Designing a minibinder against a YdeI/OmpD-associated protein

A tyrosine stands out on one helix of the target, a bacterial bacteriocin-protection protein of the YdeI or OmpD-associated family. Around it lie serines, lysines, a valine and a histidine. Every structure and outcome here is a computer prediction, and none is a laboratory measurement.

The target sequence: MNEPGLEQVRAAKADGRWDNANTASELNVPEDFLAALEDNPEAKRFFDTLNKSSRYVIAHELTNAKKTVTRKKRFNKFLNMLLRGAKP

The starting binder, 93 residues long: HLSEEEKRRIKRALLRELEELKGDFEENFRDAFRAKGGSGRDLRLMRRYVRRMRRDAERTRRRMKRVEPEEARRALTDFIQRSVRLLLSFRAN

In silico complex, binder last:
């Protein structure tokens, strides 16, 4: 198995090519939030300790934010929580 | 079209994920309980939320067994979303 296959799956999700045929794992943490974690090592380390349901809290709240303002607020809230070691 | 064997394999994997998530959410409720200070009031409240989530998991399990894999996946996703809302509600109360 090679790494390009995983990247292609993520790209397809970003482009909206994935539909309801995918597993529940498709309720994933958005790519922009994962990128922010890579720029913040302490938050990344704490995020890696979270169980699936904690990651789903972040995924759910970012995915279901209807307004850009609300999503941005939730994004920053979760990143700051992870930076201080607070569970979402 | 998926074979019947492939359908059964997919549904087994989804059912395993449901059980894993149920346990994860139970742990998260306990963590939230401790973060709130662990009062007797908080314990009773947590028990109510956990019972609701457990009943929802049971209904979700039964539906997943009776439907096609695509619908089972949606049912699992819906369970996850409802459980997140329950957890956030418990934390707010």
């Amino acid at each position: 198995m090679n790494e390009p296959g995983l990247e292609q799956v993520r790209a397809a999700k970003a482009d909206g090519r994935w539909d309801n045929a995918n597993t529940a794992s498709e309720l994933n943490v958005p790519e922009d939030f994962l990128a922010a974690l890579e720029d913040n090592p302490e938050a990344k380390r704490f995020f890696d300790t979270l169980n699936k349901s904690s990651r789903y809290v972040i995924a759910h709240e970012l995915t279901n934010a209807k307004k850009t303002v609300t999503r941005k607020k939730r994004f920053n809230k979760f990143l700051n929580m992870l930076l201080r070691g607070a569970k979402p | 079209h998926l074979s019947e064997e492939e359908k059964r394999r997919i549904k087994r994997a989804l059912l395993r994920e449901l059980e894993e998530l149920k346990g994860d959410f139970e742990e998260n409720f306990r963590d939230a309980f401790r973060a709130k200070g662990g009062s007797g009031r908080d314990l009773r409240l947590m028990r109510r939320y956990v019972r609701r989530m457990r009943r929802d998991a049971e209904r979700t399990r039964r539906r997943m067994k009776r439907v096609e894999p695509e619908e089972a996946r949606r049912a699992l996703t819906d369970f996850i979303q409802r459980s997140v809302r329950l957890l956030l509600s418990f934390r707010a109360n």

The binder meets the target with its first and third helices. Each candidate edits the incumbent, the best design so far, and its edits are carried forward only if it outranks that design.

Assume E17M + D31K is introduced. Binder Glu17 forms a salt bridge with target Lys52 and a hydrogen bond with Tyr56, while binder Asp31 pairs with target Lys87. Is binding predicted to drop?

Result: Yes, steeply, and the candidate cannot be placed reliably on the target. Removing acids that face lysines, and putting a positive charge in place of one, is the likely cause.

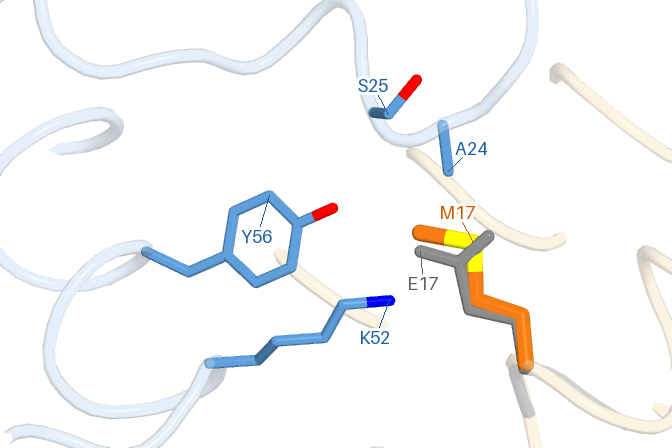
E17M, laid onto the earlier pose near target Lys52 and Tyr56, with the old side chain gray, the new one orange and target residues blue. In every panel, a dashed line is a polar contact in that particular model; only those that persist from model to model count as bonds in the text.

Is E20S + E26A + R91K tolerated without loss of predicted affinity? Binder Glu20 pairs with target Lys52, binder Glu26 has no lasting contact, and binder Arg91 hydrogen-bonds to the backbone of target Pro88.

Result: Yes, and predicted affinity improves, making this the incumbent. The binder repositions, Ser20 and Ala26 stay clear of the target, and Lys91 reaches the backbone of both target Lys87 and Pro88. Lysine may suit that loop, though the edits cannot be credited separately. The Glu20 salt bridge appears dispensable.

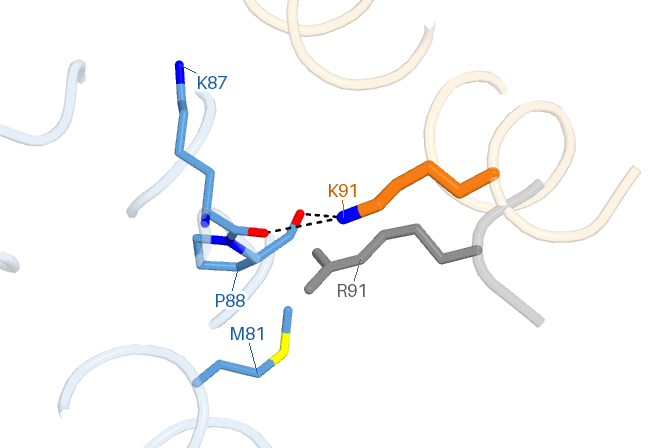
R91K beside target Met81, Lys87 and Pro88.

Binder Ile10 rests against target Trp18, binder Arg85 grazes target His60, and binder Lys91 holds the loop backbone. With I10M + R85S + K91V, is predicted binding tightened or loosened?

Result: Loosened, by the look of it. Met10 and Val91 make no lasting contact, Ser85 still grazes target His60, and the displaced binder loses its Glu17 salt bridge. Valine's side chain cannot donate hydrogen bonds, which may contribute.

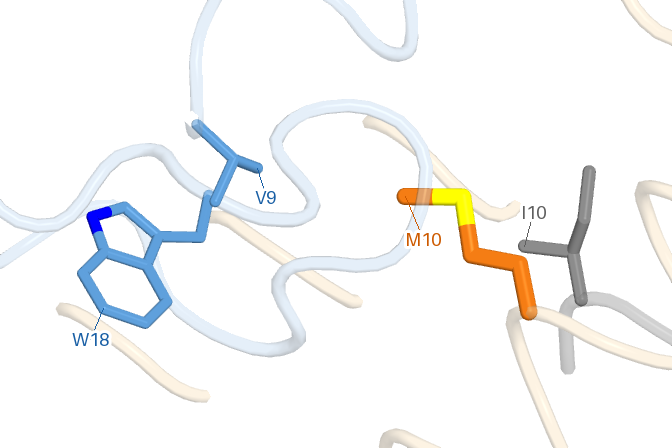
I10M beside target Val9 and Trp18.

Consider D31Q + Q81F, where binder Asp31 pairs with target Lys87 and binder Gln81 lies against target His60. Does it raise, lower or preserve predicted binding?

Result: It lowers it. Both new side chains keep their neighbors, but neutral Gln31 cannot form the salt bridge, a plausible source of the loss.

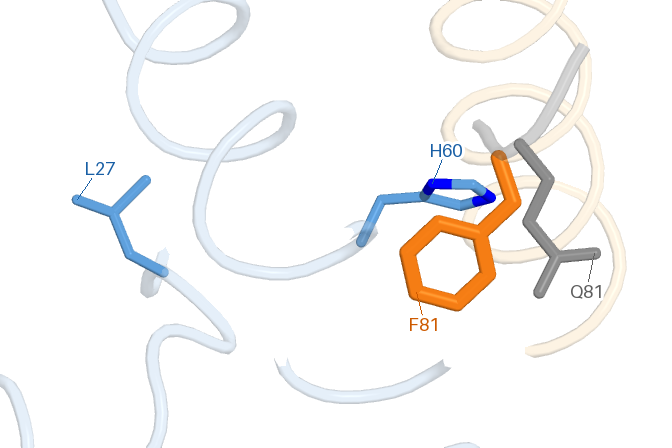
Q81F beside target Leu27 and His60.

Binder Glu6 has no lasting contact, and binder Leu14 only brushes target Asn22. Is E6I + L14I worth making?

Result: Not for binding, as no real change is expected. Ile6 meets target Val9 and Ile14 touches nothing consistently. A small hydrophobic contact at the fringe seems to add little.

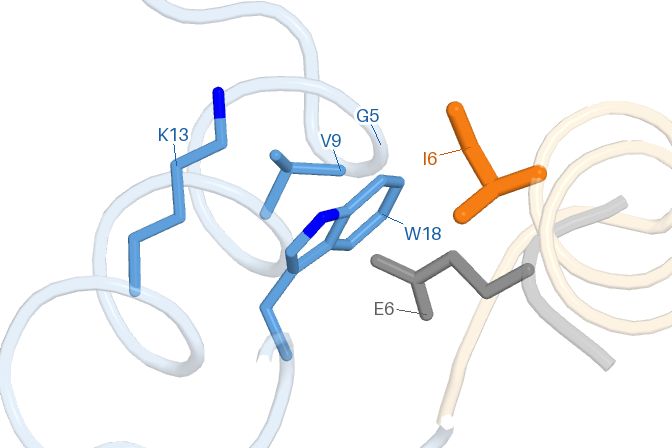
E6I near target Val9, Lys13 and Trp18.

Binder Phe25 sits against target Ser53, and binder Asp31 pairs with target Lys87. Rank F25L + D31T against the incumbent: which is predicted to bind more strongly?

Result: The incumbent. Leu25 and Thr31 touch the same partners, but the salt bridge goes, as do binder Asp24's backbone hydrogen bonds with target Asn51 and Ser53. Every replacement of Asp31 so far accompanies a loss, suggesting that its charge matters.

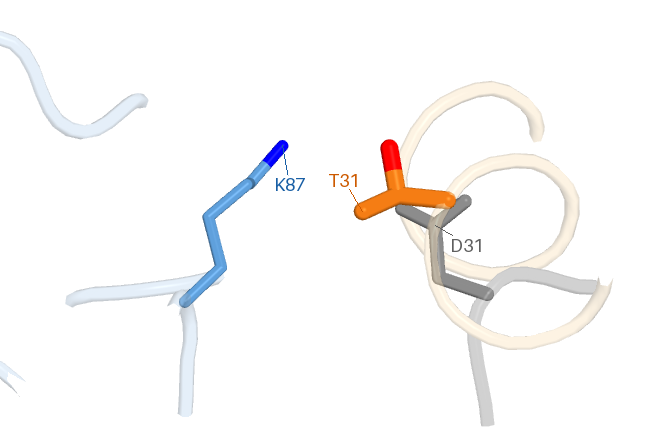
D31T beside target Lys87.

Suppose A35E + R55E + K65R is introduced. Binder Ala35, on the first helix, and Arg55 and Lys65, on the second, have no lasting target contact. Is binding predicted to drop?

Result: No, it is predicted to stay about level. The replacements also stay off the target, presumably facing solvent, where charges are easily accommodated.

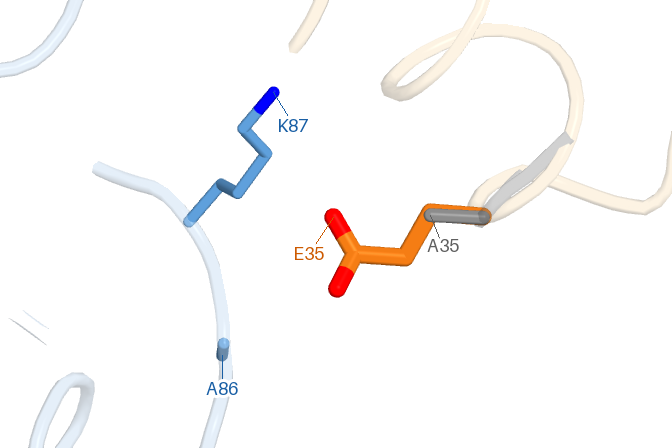
A35E near target Ala86 and Lys87, with the old binder laid onto the new pose.

Is R12E + R41K tolerated without loss of predicted affinity? Neither binder arginine, on the first and second helices respectively, engages the target.

Result: Yes, with predicted affinity essentially unchanged. Neither new residue finds a partner, which probably explains why even a charge reversal passes unnoticed.

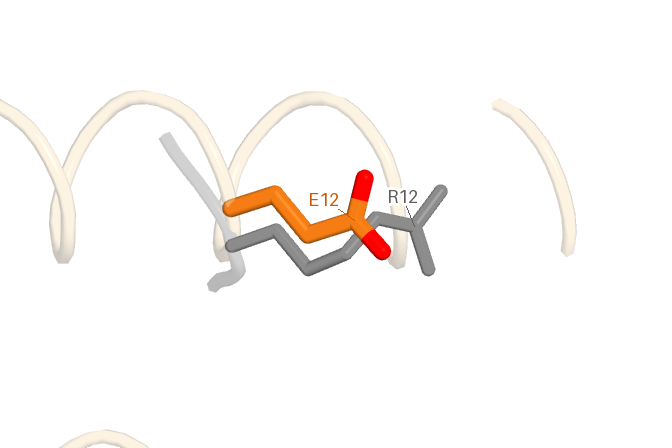
R12E, with no target residue near enough to be drawn.

Binder Phe25 lies against target Ser53, and binder Leu87 just reaches target Val57. With F25Y + L87G, is predicted binding tightened or loosened?

Result: Loosened, it seems. Tyr25 keeps its contact and Gly87 has none. Binder Glu17 gains a hydrogen bond to target Tyr56, but binder Asp24 loses its backbone bonds, as it did with Leu25. Phenylalanine may seat this stretch best, and glycine may also weaken the third helix.

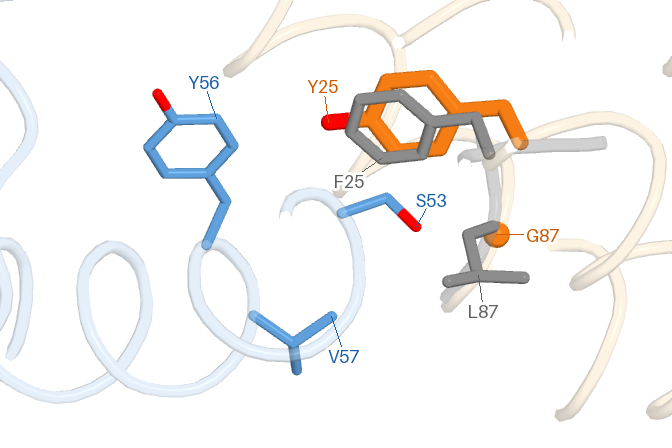
F25Y + L87G near target Ser53, Tyr56 and Val57.

Consider N28D + Q81N. Binder Asn28 hydrogen-bonds to target Asn51, Ser53 and Ser54, and binder Gln81 leans on target His60. Does the pair raise, lower or preserve predicted binding?

Result: It raises it, and becomes the incumbent. Asp28 keeps target Asn51 and Ser53, gives up Ser54 and forms a salt bridge with Lys87. Asn81 stays against target His60. As the binder resettles, its Leu14 meets target Thr23 and its Asp24 loses the backbone bonds, so those are apparently not essential. The added charge pairing is a plausible benefit, though Asn81 may share the credit.

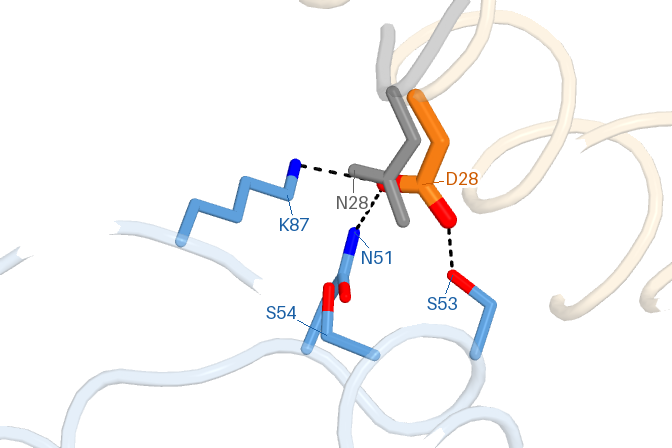
N28D among target Asn51, Ser53, Ser54 and Lys87.

Binder Asp28 now pairs with target Lys87, while binder Arg73 skims target Thr23, Ala24 and Glu26. Is D28N + R73E worth making?

Result: Probably not, since binding is predicted to fall. Asn28 trades the salt bridge for a hydrogen bond and regains target Ser54. In a changed orientation, Glu73 pairs with target Lys13 and contacts Trp18 and Ser25. The fall despite these additions fits a preference for aspartate at binder position 28, without proving it.

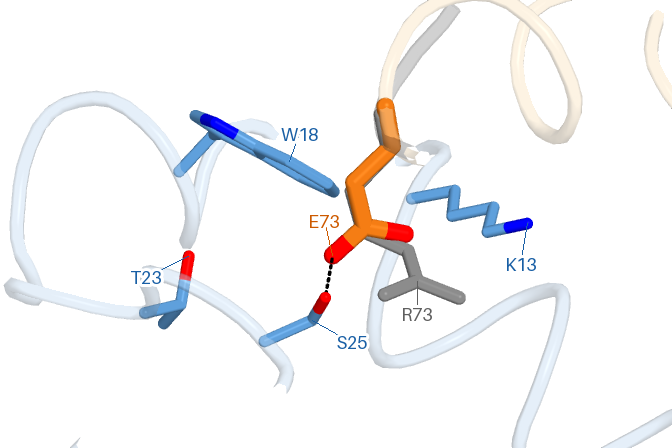
R73E near target Lys13, Trp18 and Ser25, with the old binder laid onto the new pose.

Binder Arg9 lies against target Trp18, and binder Leu87 brushes target Val57. Rank R9E + L87M against the incumbent: which is predicted to bind more strongly?

Result: The incumbent, by a wide margin. Neither replacement holds a contact, and binder Leu14 and Glu17 leave target Thr23. Arginine can lie favorably against an aromatic ring, so losing it may be part of the cost.

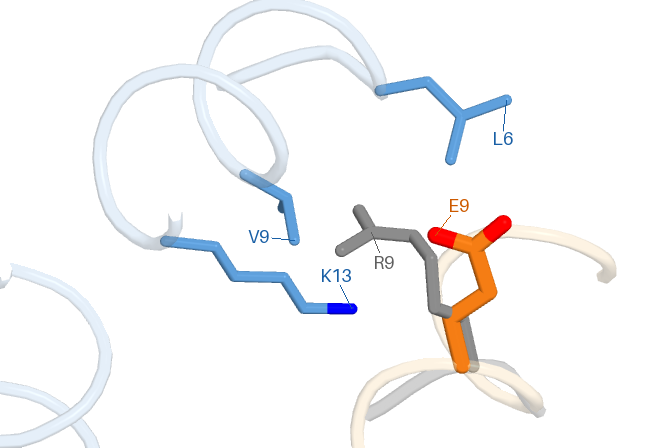
R9E near target Leu6, Val9 and Lys13, with the old binder laid onto the new pose.

Assume F25L + R73Y + T77S is introduced. Binder Phe25 touches target Ser53, while binder Arg73 and Thr77 skim the target loop from Thr23 to Glu26. Is binding predicted to drop?

Result: Yes, sharply. Leu25 keeps target Ser53, Ser77 grazes target Leu27, and Tyr73 nestles among target Val9, Trp18, Ala24 and Leu27. The binder moves, leaving target Thr23 and gaining contacts elsewhere. These changes do not readily explain so large a loss, although replacing Phe25 again accompanies one.

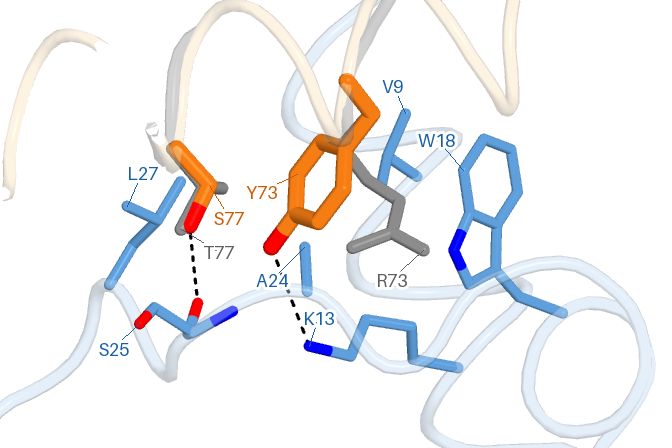
R73Y + T77S near target Val9, Trp18, Ala24 and Leu27, with the old binder laid onto the new pose.

Is D28F + L87F tolerated without loss of predicted affinity? Binder Asp28 bonds with target Asn51, Ser53 and Lys87, and binder Leu87 lightly touches target Val57.

Result: No, much predicted affinity is lost. Phe87 settles against target Val57, and Phe28 against target Ser53, Ser54 and Val57, with the binder displaced. A bulky ring at position 28 supplies neither hydrogen bonds nor charge to this polar cluster, making it the likelier culprit.

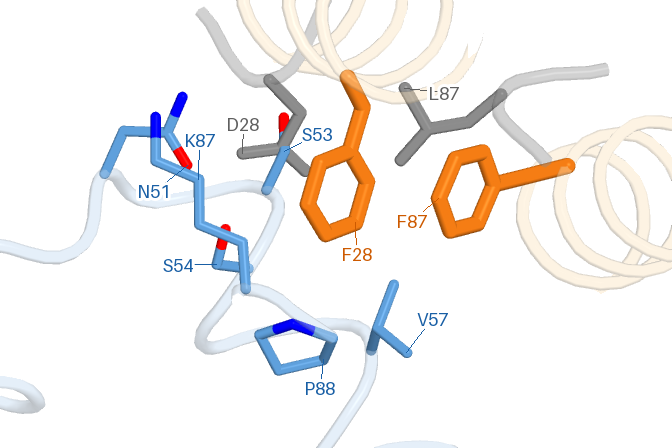
D28F + L87F near target Asn51, Ser53, Val57, Lys87 and Pro88.

Binder Arg9 rests on target Trp18, and binder Asp28 links target Asn51, Ser53 and Lys87. With R9N + D28E, is predicted binding tightened or loosened?

Result: Greatly loosened, by the look of it. Glu28 keeps those partners and adds target Ser54, but Asn9 loses touch, and binder Asp24 releases the backbone of target Lys52. The longer acid may disturb the spacing. Alternatively Arg9 may matter, since both candidates replacing it fall far.

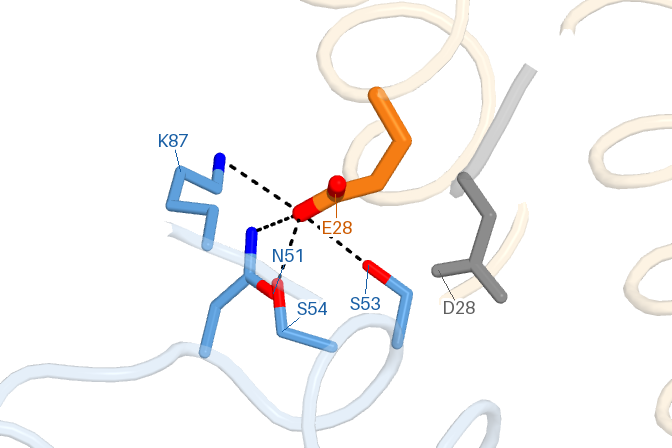
D28E among target Asn51, Ser53, Ser54 and Lys87.

Consider A35E + L87Y, where binder Ala35 has no lasting contact and binder Leu87 only grazes target Val57. Does it raise, lower or preserve predicted binding?

Result: It raises it, giving a new incumbent. With the binder repositioned, Tyr87 lies against target Val57 and Pro88 and hydrogen-bonds to the Pro88 backbone. Glu35 stays clear and was part of a neutral candidate earlier, so tyrosine is the likelier contributor, though it is not tested alone. It offers a ring and a hydroxyl, a combination that glycine, methionine and phenylalanine lack.

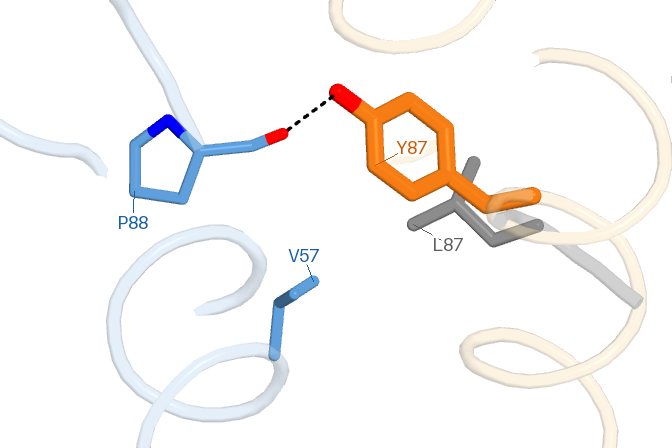
L87Y beside target Val57 and Pro88.

Binder Leu2 brushes target Arg17, binder Glu6 has no lasting contact, and binder Ile80 fits against target Leu27 and Tyr56. Is L2Y + E6Y + I80Y worth making?

Result: Probably not, as binding is predicted to fall steeply and no dependable arrangement of the complex emerges. Tyrosine may be too large for the space Ile80 fills, but that cannot be separated from the other edits.

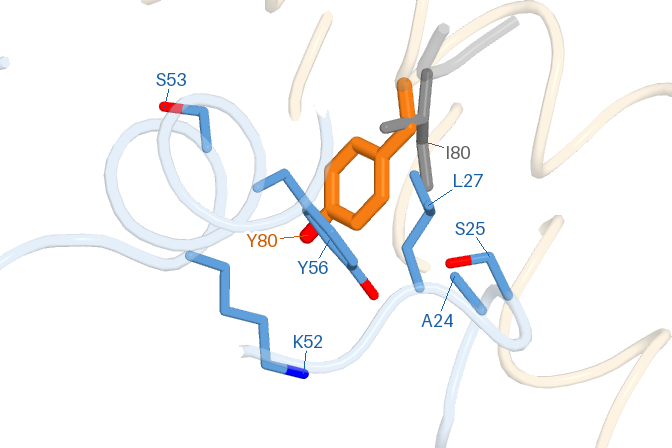
I80Y, laid onto the earlier pose near target Leu27, Lys52 and Tyr56.

Binder Leu14 now has no lasting contact, binder Leu88 lies against target Glu61, and binder Lys91 bonds to the backbone of target Pro88. Rank L14W + L88E + K91L against the incumbent: which is predicted to bind more strongly?

Result: The incumbent, by far. The binder shifts, Trp14 merely grazes target Asn20, Glu88 brings a negative charge close to target Glu61, and Leu91 loses the hydrogen bond. Repulsion and a missing donor plausibly both contribute.

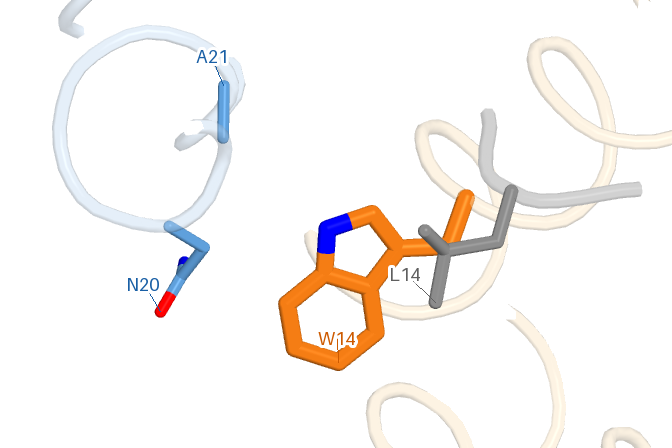
L14W near target Asn20 and Ala21.

The best design overall carries E20S + E26A + N28D + A35E + Q81N + L87Y + R91K. It is predicted to bind far better than the starting binder, with a confidently modelled interface.

Its sequence: HLSEEEKRRIKRALLRELESLKGDFAEDFRDAFREKGGSGRDLRLMRRYVRRMRRDAERTRRRMKRVEPEEARRALTDFINRSVRLYLSFKAN

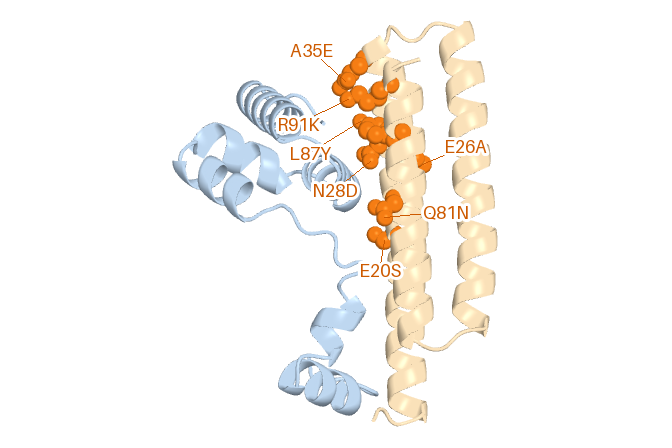
The final complex, with the target pale blue, the binder pale orange and side chains that differ from the start as orange spheres.

On the binder's first helix, the predictions favor acids facing the target's lysines: Glu17 for target Lys52, and Asp28 and Asp31 for target Lys87. Binder Asp28 also hydrogen-bonds to target Asn51 and Ser53, with binder Asp24 holding the Lys52 backbone nearby. Binder Leu21 and Phe25 supply hydrophobic cover around target Ser53 and Tyr56.

On the third helix, they favor compact hydrophobic side chains at binder positions 80 and 84, around target Leu27, Tyr56 and Val57, with binder Asn81 against target His60 and binder Leu88 against target Glu61. The backbone of target Pro88 calls for hydrogen-bond donors, supplied by binder Tyr87 and Lys91.

The predictions argue against removing the acids at binder positions 17, 28 and 31, adding bulk at 28 or 80, placing an acid at 88, making 91 hydrophobic, or replacing Phe25 or Arg9. Since every candidate combines edits, these preferences remain inferences.